User: The target is a bacterial ribosome-associated protein, or possibly one domain of it: MQTFHLDNHPHVELCDLLKLQGWCDSGAQAKNLIADGQVKVDGVIDTRKRAKIVAGQVVDFAGQQARVVA

The starting binder is an antibody Fv: VH: QVQLQQPGAELVQPGTSVRLSCKASGYTFTSEPMHWVKQRPGQGLEWIGEIKPKDGKTNYNEKFKTKATLTVDKSSSTAYMQLSSLTSEDSAVYYCTRSDKFKQPHDYWGQGTLVTVSA VL: DIQMTQSPASLSASVGETVTITCRASGNILLDIAWYQQKQGKSPQLLVYNLDDLADGVPSRFSGSESGTQYSLKINSLQPEDFGSYYCQHNKNGIYTFGSGTKLELK

Modelled complex:
Amino acid sequence: MQTFHLDNHPHVELCDLLKLQGWCDSGAQAKNLIADGQVKVDGVIDTRKRAKIVAGQVVDFAGQQARVVA
Amino acid sequence: QVQLQQPGAELVQPGTSVRLSCKASGYTFTSEPMHWVKQRPGQGLEWIGEIKPKDGKTNYNEKFKTKATLTVDKSSSTAYMQLSSLTSEDSAVYYCTRSDKFKQPHDYWGQGTLVTVSA
Amino acid sequence: DIQMTQSPASLSASVGETVTITCRASGNILLDIAWYQQKQGKSPQLLVYNLDDLADGVPSRFSGSESGTQYSLKINSLQPEDFGSYYCQHNKNGIYTFGSGTKLELK
């Protein structure tokens, strides 16, 4: 379980999170992966490229997980 | 409202150094990286480097690694760039610009400081 | 580092026309491209980021797109305030690179 720190931000957008975790090469690639149904938020597929992810949520991609924290 | 305030001009002599300032307001200074960009007259934009105000970590364009030194003063929310060993090639407008930490593009820009290195 | 070749270097157009400015990348990876507008004597302003996301307050007549290694900024129905210079930018591994620029002038 990896950790993503919001660092005084109220949320992170799903496509930015994938890029910032190093799970894909770019935010543009992340948007394609999300729209293709390859990403889960709290165990449920989320196709919203710019979904706002807040503290306490868990994001899954390709067997990798990150918990978002404050 | 986010603002990045820079002095308008600096006249300097060759072989000296100059320190340019960029005072930030309207957001939490330590939350977003600060960048510097060079634009010579009639020419395009060149990225110089970034500094993360929270911990002072820097990342430079290799071209500028020995020319520019980036620092911050967190107590005054001010970013600085020192340019060393000035030559006529350093005569340019220098912008400070903020990136959004997560989205990463340069979303707010200072008005620029025109540095003129006298002949 | 990935090099960006921006074209055209200059472009003349009339109000109401639709124009397209391109940046071509030297690599084969889908890049995050941002586009900036710089009016004469002013600082650059962000228009588009992450390929096709509009910055806050940017009119919908601006759009970004990609085809292979070619990245485009399209401006539908040019307005008088759209004349100026345009720059693409990519970032990767903490390194930022600007295109050479396109000057958009009133015909």

Where does it sit on the target?

Reply: The site includes a strand and loop running from F4 to E13, helical residues D16, K19 and L20, the stretch from D25 to K31, and R50. The heavy chain mainly faces the first stretch, while the light chain covers K19, D25 to K31, and R50.

Binder residues carry H: or L:, numbered sequentially along each chain and not by an antibody scheme. Unprefixed residues, such as histidine H9, are the target's. Every structure and effect described here is computed, not measured.

User: Evaluate how L to N at position L:51 affects the starting binder.

Reply: It probably outperforms the start, and becomes the current lead. In CDR-L2, L:L51 rests against A28, whereas asparagine only grazes it. L:Y49 also loses its hydrogen bond to R50, so the contacts do not explain the gain. A smaller side chain may simply fit more easily here.

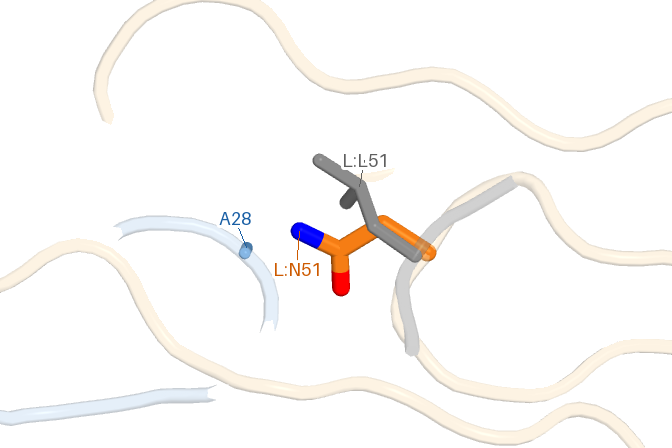
L to N at position L:51 beside A28, with the old side chain gray, the new one orange and target residues blue. Throughout, dashed lines are the polar contacts of just the one model drawn; the text goes by what most predictions agree on, which may be fewer bonds.

User: If F to L at position H:102 were made, would you call the result a stronger or weaker binder?

Reply: Weaker, by prediction, so the current lead stays. H:F102, in CDR-H3, nestles among F4, L6, H9, V12 and L20, a largely hydrophobic pocket. Leucine keeps the other contacts but loses L6, and a new hydrogen bond from H:S31 to N8 does not compensate. Leucine probably fills the pocket less well than the flat ring.

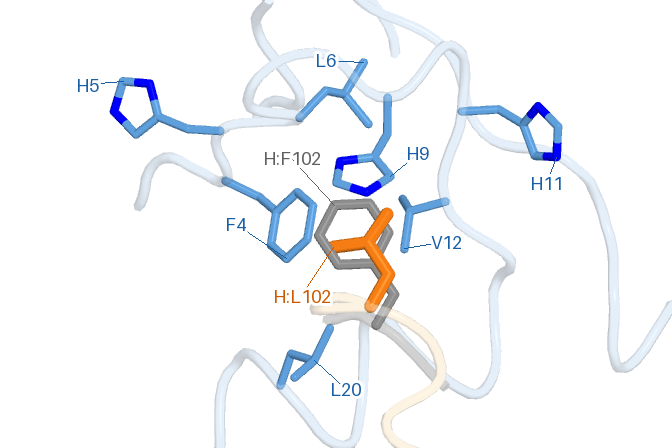
F to L at position H:102, with F4, L6, H9, V12 and L20.

User: What happens to binding if we go with K to E at position H:103?

Reply: Predicted binding gets much weaker, and the change is dropped. In the current lead, this CDR-H3 lysine forms a salt bridge with E13. Glutamate finds no lasting partner, although H:K101 now leans against D7. The reversal likely costs both the bridge and a good charge match with the acidic E13 and D16.

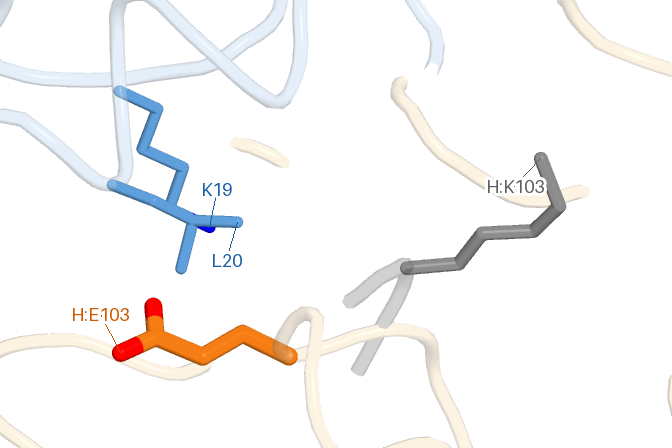
K to E at position H:103 near K19 and L20, with the old binder overlaid on the new pose.

User: Which direction does binding move with S to N at position H:31 plus E to L at position H:32?

Reply: Sharply downward in the prediction, so neither is kept. Both lie in CDR-H1. H:S31 brushes D7, N8 and H9, and H:E32 hydrogen-bonds to H9, but neither replacement holds a contact. Leucine's side chain cannot make that bond, which is a plausible cause, though this variant does not separate the changes.

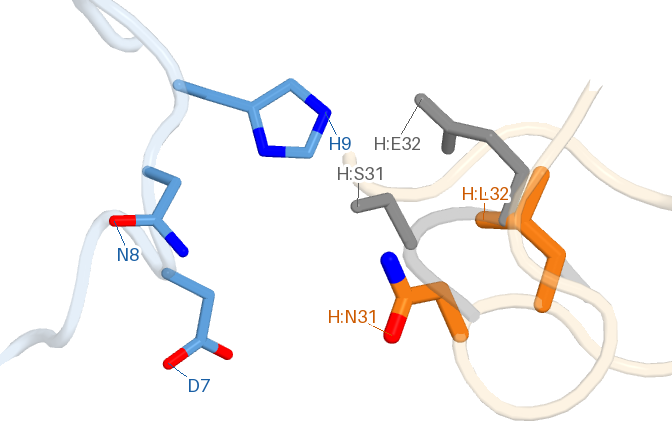
S to N at position H:31 and E to L at position H:32, with D7, N8 and H9.

User: Would N to V at position L:51 tighten or loosen the grip on the target?

Reply: Neither, likely, and the asparagine stays. Valine sits more firmly against A28, and L:K92 gains a hydrogen bond to the D25 backbone, with no clear predicted benefit. Since a small nonpolar residue does about as well as a small polar one, size may matter more than polarity here.

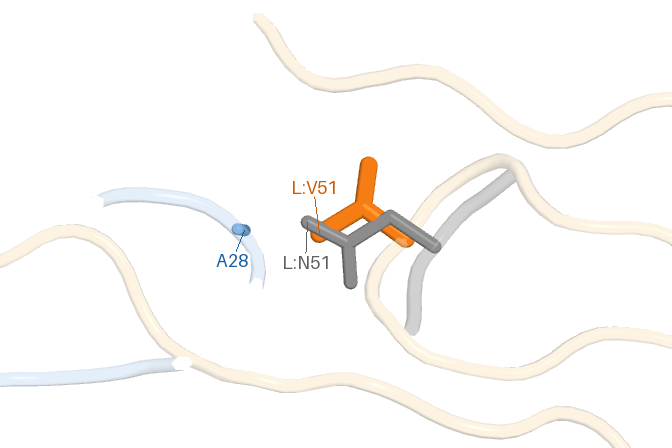
N to V at position L:51, beside A28.

User: Does S to T at position H:31, with F to W at position H:102, strengthen or weaken the complex?

Reply: It is predicted to weaken it greatly, and both are set aside. Threonine retains only a faint touch on H9. Tryptophan keeps phenylalanine's partners and also reaches H11 and D16. The larger ring may fit awkwardly despite touching more, but this pair alone cannot assign the blame.

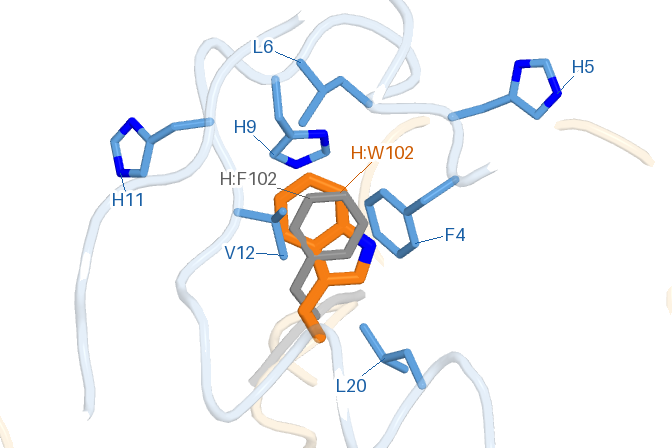
F to W at position H:102, with F4, L6, H9, H11, V12 and L20.

User: Evaluate how L to N at position L:31 and N to Q at position L:91 compare with the current lead.

Reply: This variant probably underperforms it by a wide margin, so it is not carried forward. In CDR-L1, L:L31 skims S26 and A28, and asparagine skims only S26. In CDR-L3, the hydrogen bond from L:N91 to K19 fades to a slight touch with the longer glutamine. Neighboring L:L30 shifts toward Q29, losing its A28 contact and its backbone hydrogen bond to S26. That suggests a disturbed CDR-L1, though either change could be responsible.

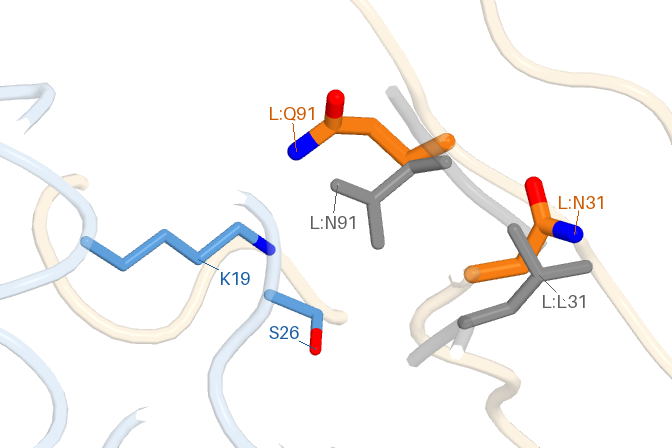
L to N at position L:31 and N to Q at position L:91, with K19 and S26.

User: If N to Y at position L:51 were made, would the binder be stronger or weaker?

Reply: Much weaker, as modelled, so L:N51 remains. Tyrosine presses against both A28 and K31, where asparagine hardly meets A28. With asparagine and valine ahead of leucine, and tyrosine far behind the current lead, the likely reading is that this helix leaves little room for bulk.

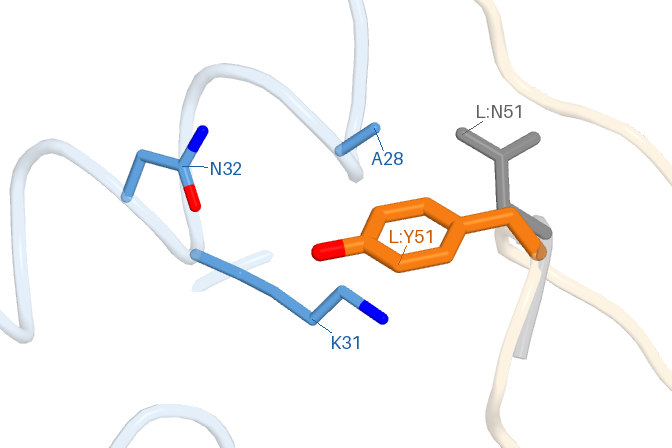
N to Y at position L:51, with A28, K31 and N32.

User: What happens to binding with S to F at position H:31?

Reply: Nothing really; predicted binding is roughly unchanged, and serine stays. Its light contacts with D7, N8 and H9 give way to a ring lying against N8. Tolerating such a different side chain suggests a position at the rim of the interface.

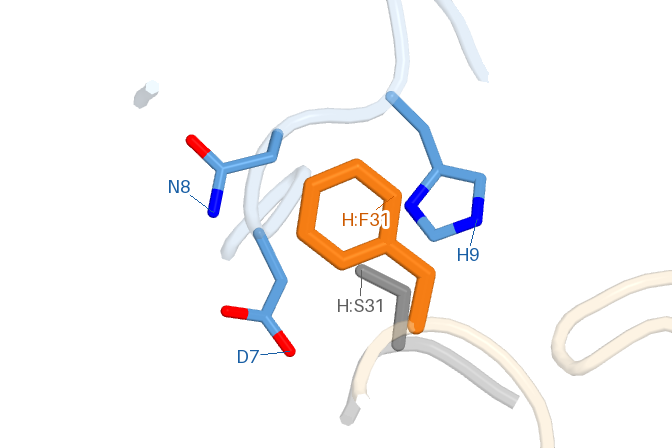
S to F at position H:31, with D7, N8 and H9.

User: Which direction does binding move with F to W at position H:102 alone?

Reply: Steeply downward, according to the prediction, and phenylalanine is retained. Tryptophan still meets F4, L6, H9 and L20, but loses V12, while H:E32 loses its hydrogen bond to H9. The bulky ring probably disturbs the fit around H9. This change alone could account for the drop seen when it is paired with H:T31.

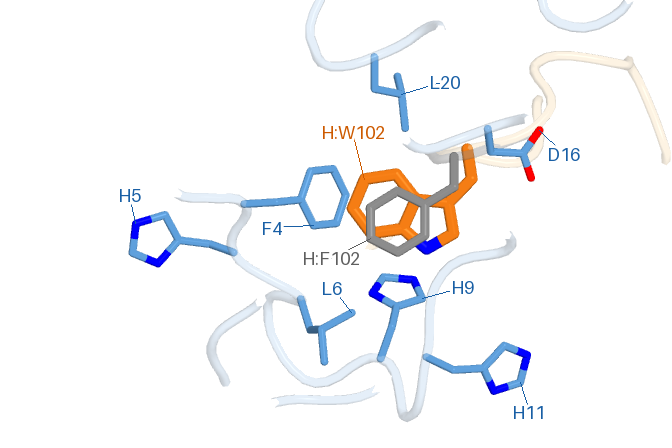
F to W at position H:102, with F4, L6, H9, D16 and L20.

User: Would F to R at position H:102, with N to E at position L:50, tighten or loosen the grip?

Reply: Probably neither, so the current lead holds. Arginine gives up F4 but lies along H9, V12 and L20, and hydrogen-bonds to H9 and the backbones of L6 and H11. Its long, flat-ended side chain may replace some of the ring's packing with polar bonds.

In CDR-L2, L:N50 touches G27 and hydrogen-bonds to the A28 backbone. Glutamate trades these for a salt bridge with R50, while coming close to the like-charged D16. The backbone bond to K31 survives, and L:Y49 settles against R50. One change could be masking the other, so neither is shown to be neutral alone.

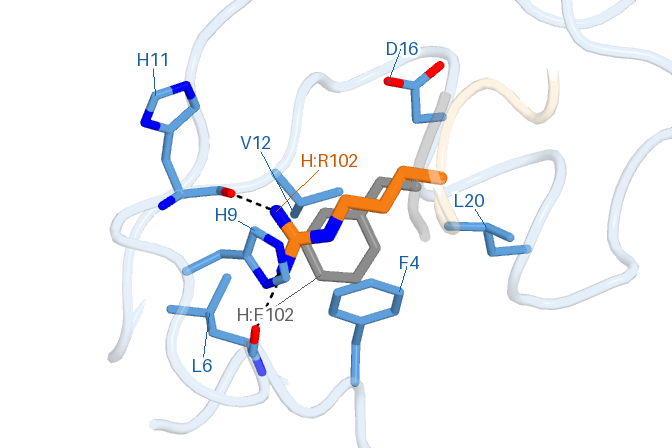
F to R at position H:102, with F4, L6, H9, H11, V12 and L20.

User: Does P to V at position H:105, with L to N at position L:30, strengthen or weaken the complex?

Reply: It strengthens it in the prediction, and both changes join the current lead. Neither proline nor valine at H:105, in CDR-H3, makes a stable target contact. L:N30 keeps the backbone hydrogen bond to S26 but gives up leucine's contact with A28. At R50, the hydrogen bond from L:Y49 returns and a salt bridge from L:D53 disappears. These contacts offer no clear explanation, and neither change can claim the gain alone.

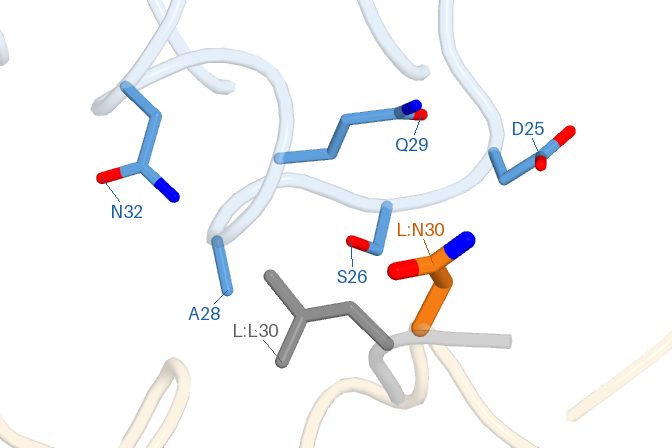
L to N at position L:30, with D25, S26, A28 and Q29.

User: Evaluate K to R at position H:54 together with F to V at position H:102.

Reply: The pair probably falls far short of the current lead and is discarded. In CDR-H2, arginine turns a marginal contact with D7 into a salt bridge. Valine, however, reaches only H9 and V12, abandoning F4, L6 and L20. H:S31 and H:K101 gain hydrogen bonds to the backbones of D7 and H5, respectively, and H:Q104 meets L20, but the light chain loses its bonds from L:Y49 to R50 and L:N50 to K31. An underfilled pocket is a likely cause, consistent with the leucine variant, though it is not isolated here.

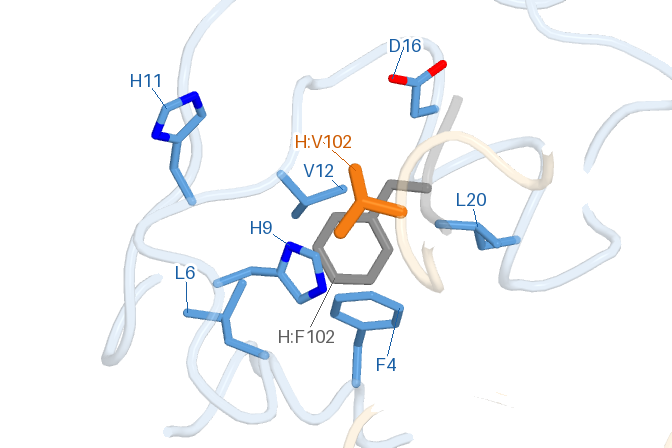
F to V at position H:102, with F4, L6, H9, V12 and L20.

User: If F to I at position H:102 and D to E at position L:32 were made, would the binder be stronger or weaker?

Reply: Far weaker is the prediction, and neither is adopted. Isoleucine loses L6, as leucine does, and picks up D16. In CDR-L1, L:D32 forms a salt bridge with K19, fits against S26 and G27, and hydrogen-bonds to the G27 and A28 backbones. The longer glutamate keeps the bridge and the G27 bond, but loses S26 and A28 and approaches the negative D16. L:N50 gains contacts with A28 and K31, and L:D53 with R50, without rescuing the variant. Both changes plausibly contribute.

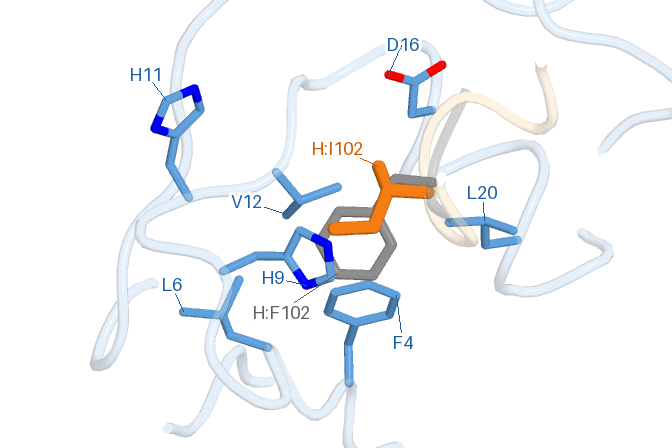
F to I at position H:102, with F4, L6, H9, V12, D16 and L20.

User: What happens to binding if we go with K to L at position H:101 and N to R at position L:91?

Reply: Predicted binding improves, making this the current lead. In CDR-H3, leucine keeps lysine's contact with H9 but gives up its salt bridge with D7. L:N91 only just reaches K19 by this stage, and arginine has no consistent target partner. The contacts do not account for the gain or show which change brings it, but that salt bridge appears dispensable in this setting.

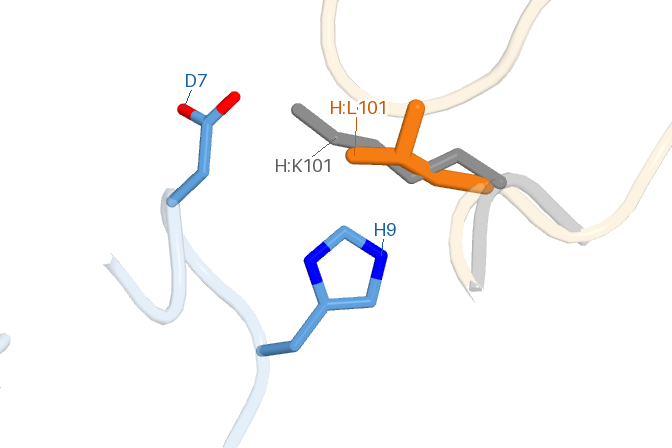
K to L at position H:101, with D7 and H9.

User: Which design comes out best overall?

Reply: That last variant, which is predicted to bind far better than the start and has a confidently modelled interface. It carries H:L101, H:V105, L:N30, L:N51 and L:R91.

Its sequence is: VH: QVQLQQPGAELVQPGTSVRLSCKASGYTFTSEPMHWVKQRPGQGLEWIGEIKPKDGKTNYNEKFKTKATLTVDKSSSTAYMQLSSLTSEDSAVYYCTRSDLFKQVHDYWGQGTLVTVSA VL: DIQMTQSPASLSASVGETVTITCRASGNINLDIAWYQQKQGKSPQLLVYNNDDLADGVPSRFSGSESGTQYSLKINSLQPEDFGSYYCQHRKNGIYTFGSGTKLELK

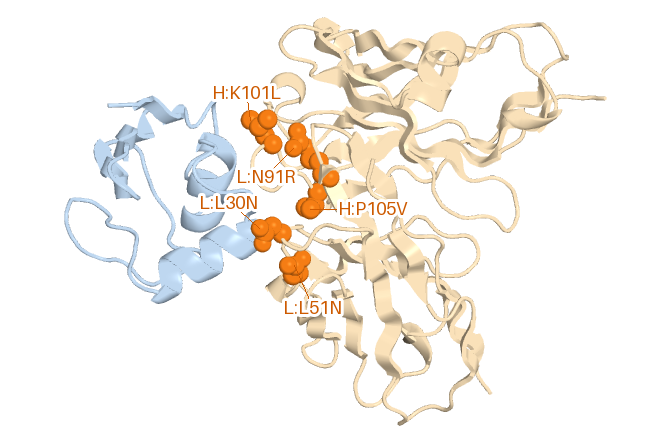
The whole final complex, with the target pale blue, the binder pale orange and side chains that differ from the start as orange spheres.

User: So what does this target want from a binder?

Reply: The predictions favor phenylalanine at H:102, filling the pocket of F4, L6, H9, V12 and L20. Leucine and tryptophan fare worse alone, and valine and isoleucine fare worse in pairs. Only arginine keeps pace, and only tested alongside L:E50.

Around the pocket, they favor a positive H:K103 facing E13 and D16, H:E32 bonding to H9, and the short, acidic L:D32 holding K19 and the G27 and A28 backbones. The support for those last two comes from paired changes. The best model also has H:L101 against H9 and salt bridges from H:K54 to D7 and from L:D52 and L:D53 to K31. Hydrogen bonds join H:Q104 to K19, L:Y49 to R50 and the L:N50 backbone to K31.

Beside A28, the predictions favor a small residue at L:51, while H:31 has room for either serine or phenylalanine. They argue against bulk at L:51, a negative charge at H:103, and judging a change by added contacts, since larger rings can touch more of this target and still be predicted to bind worse.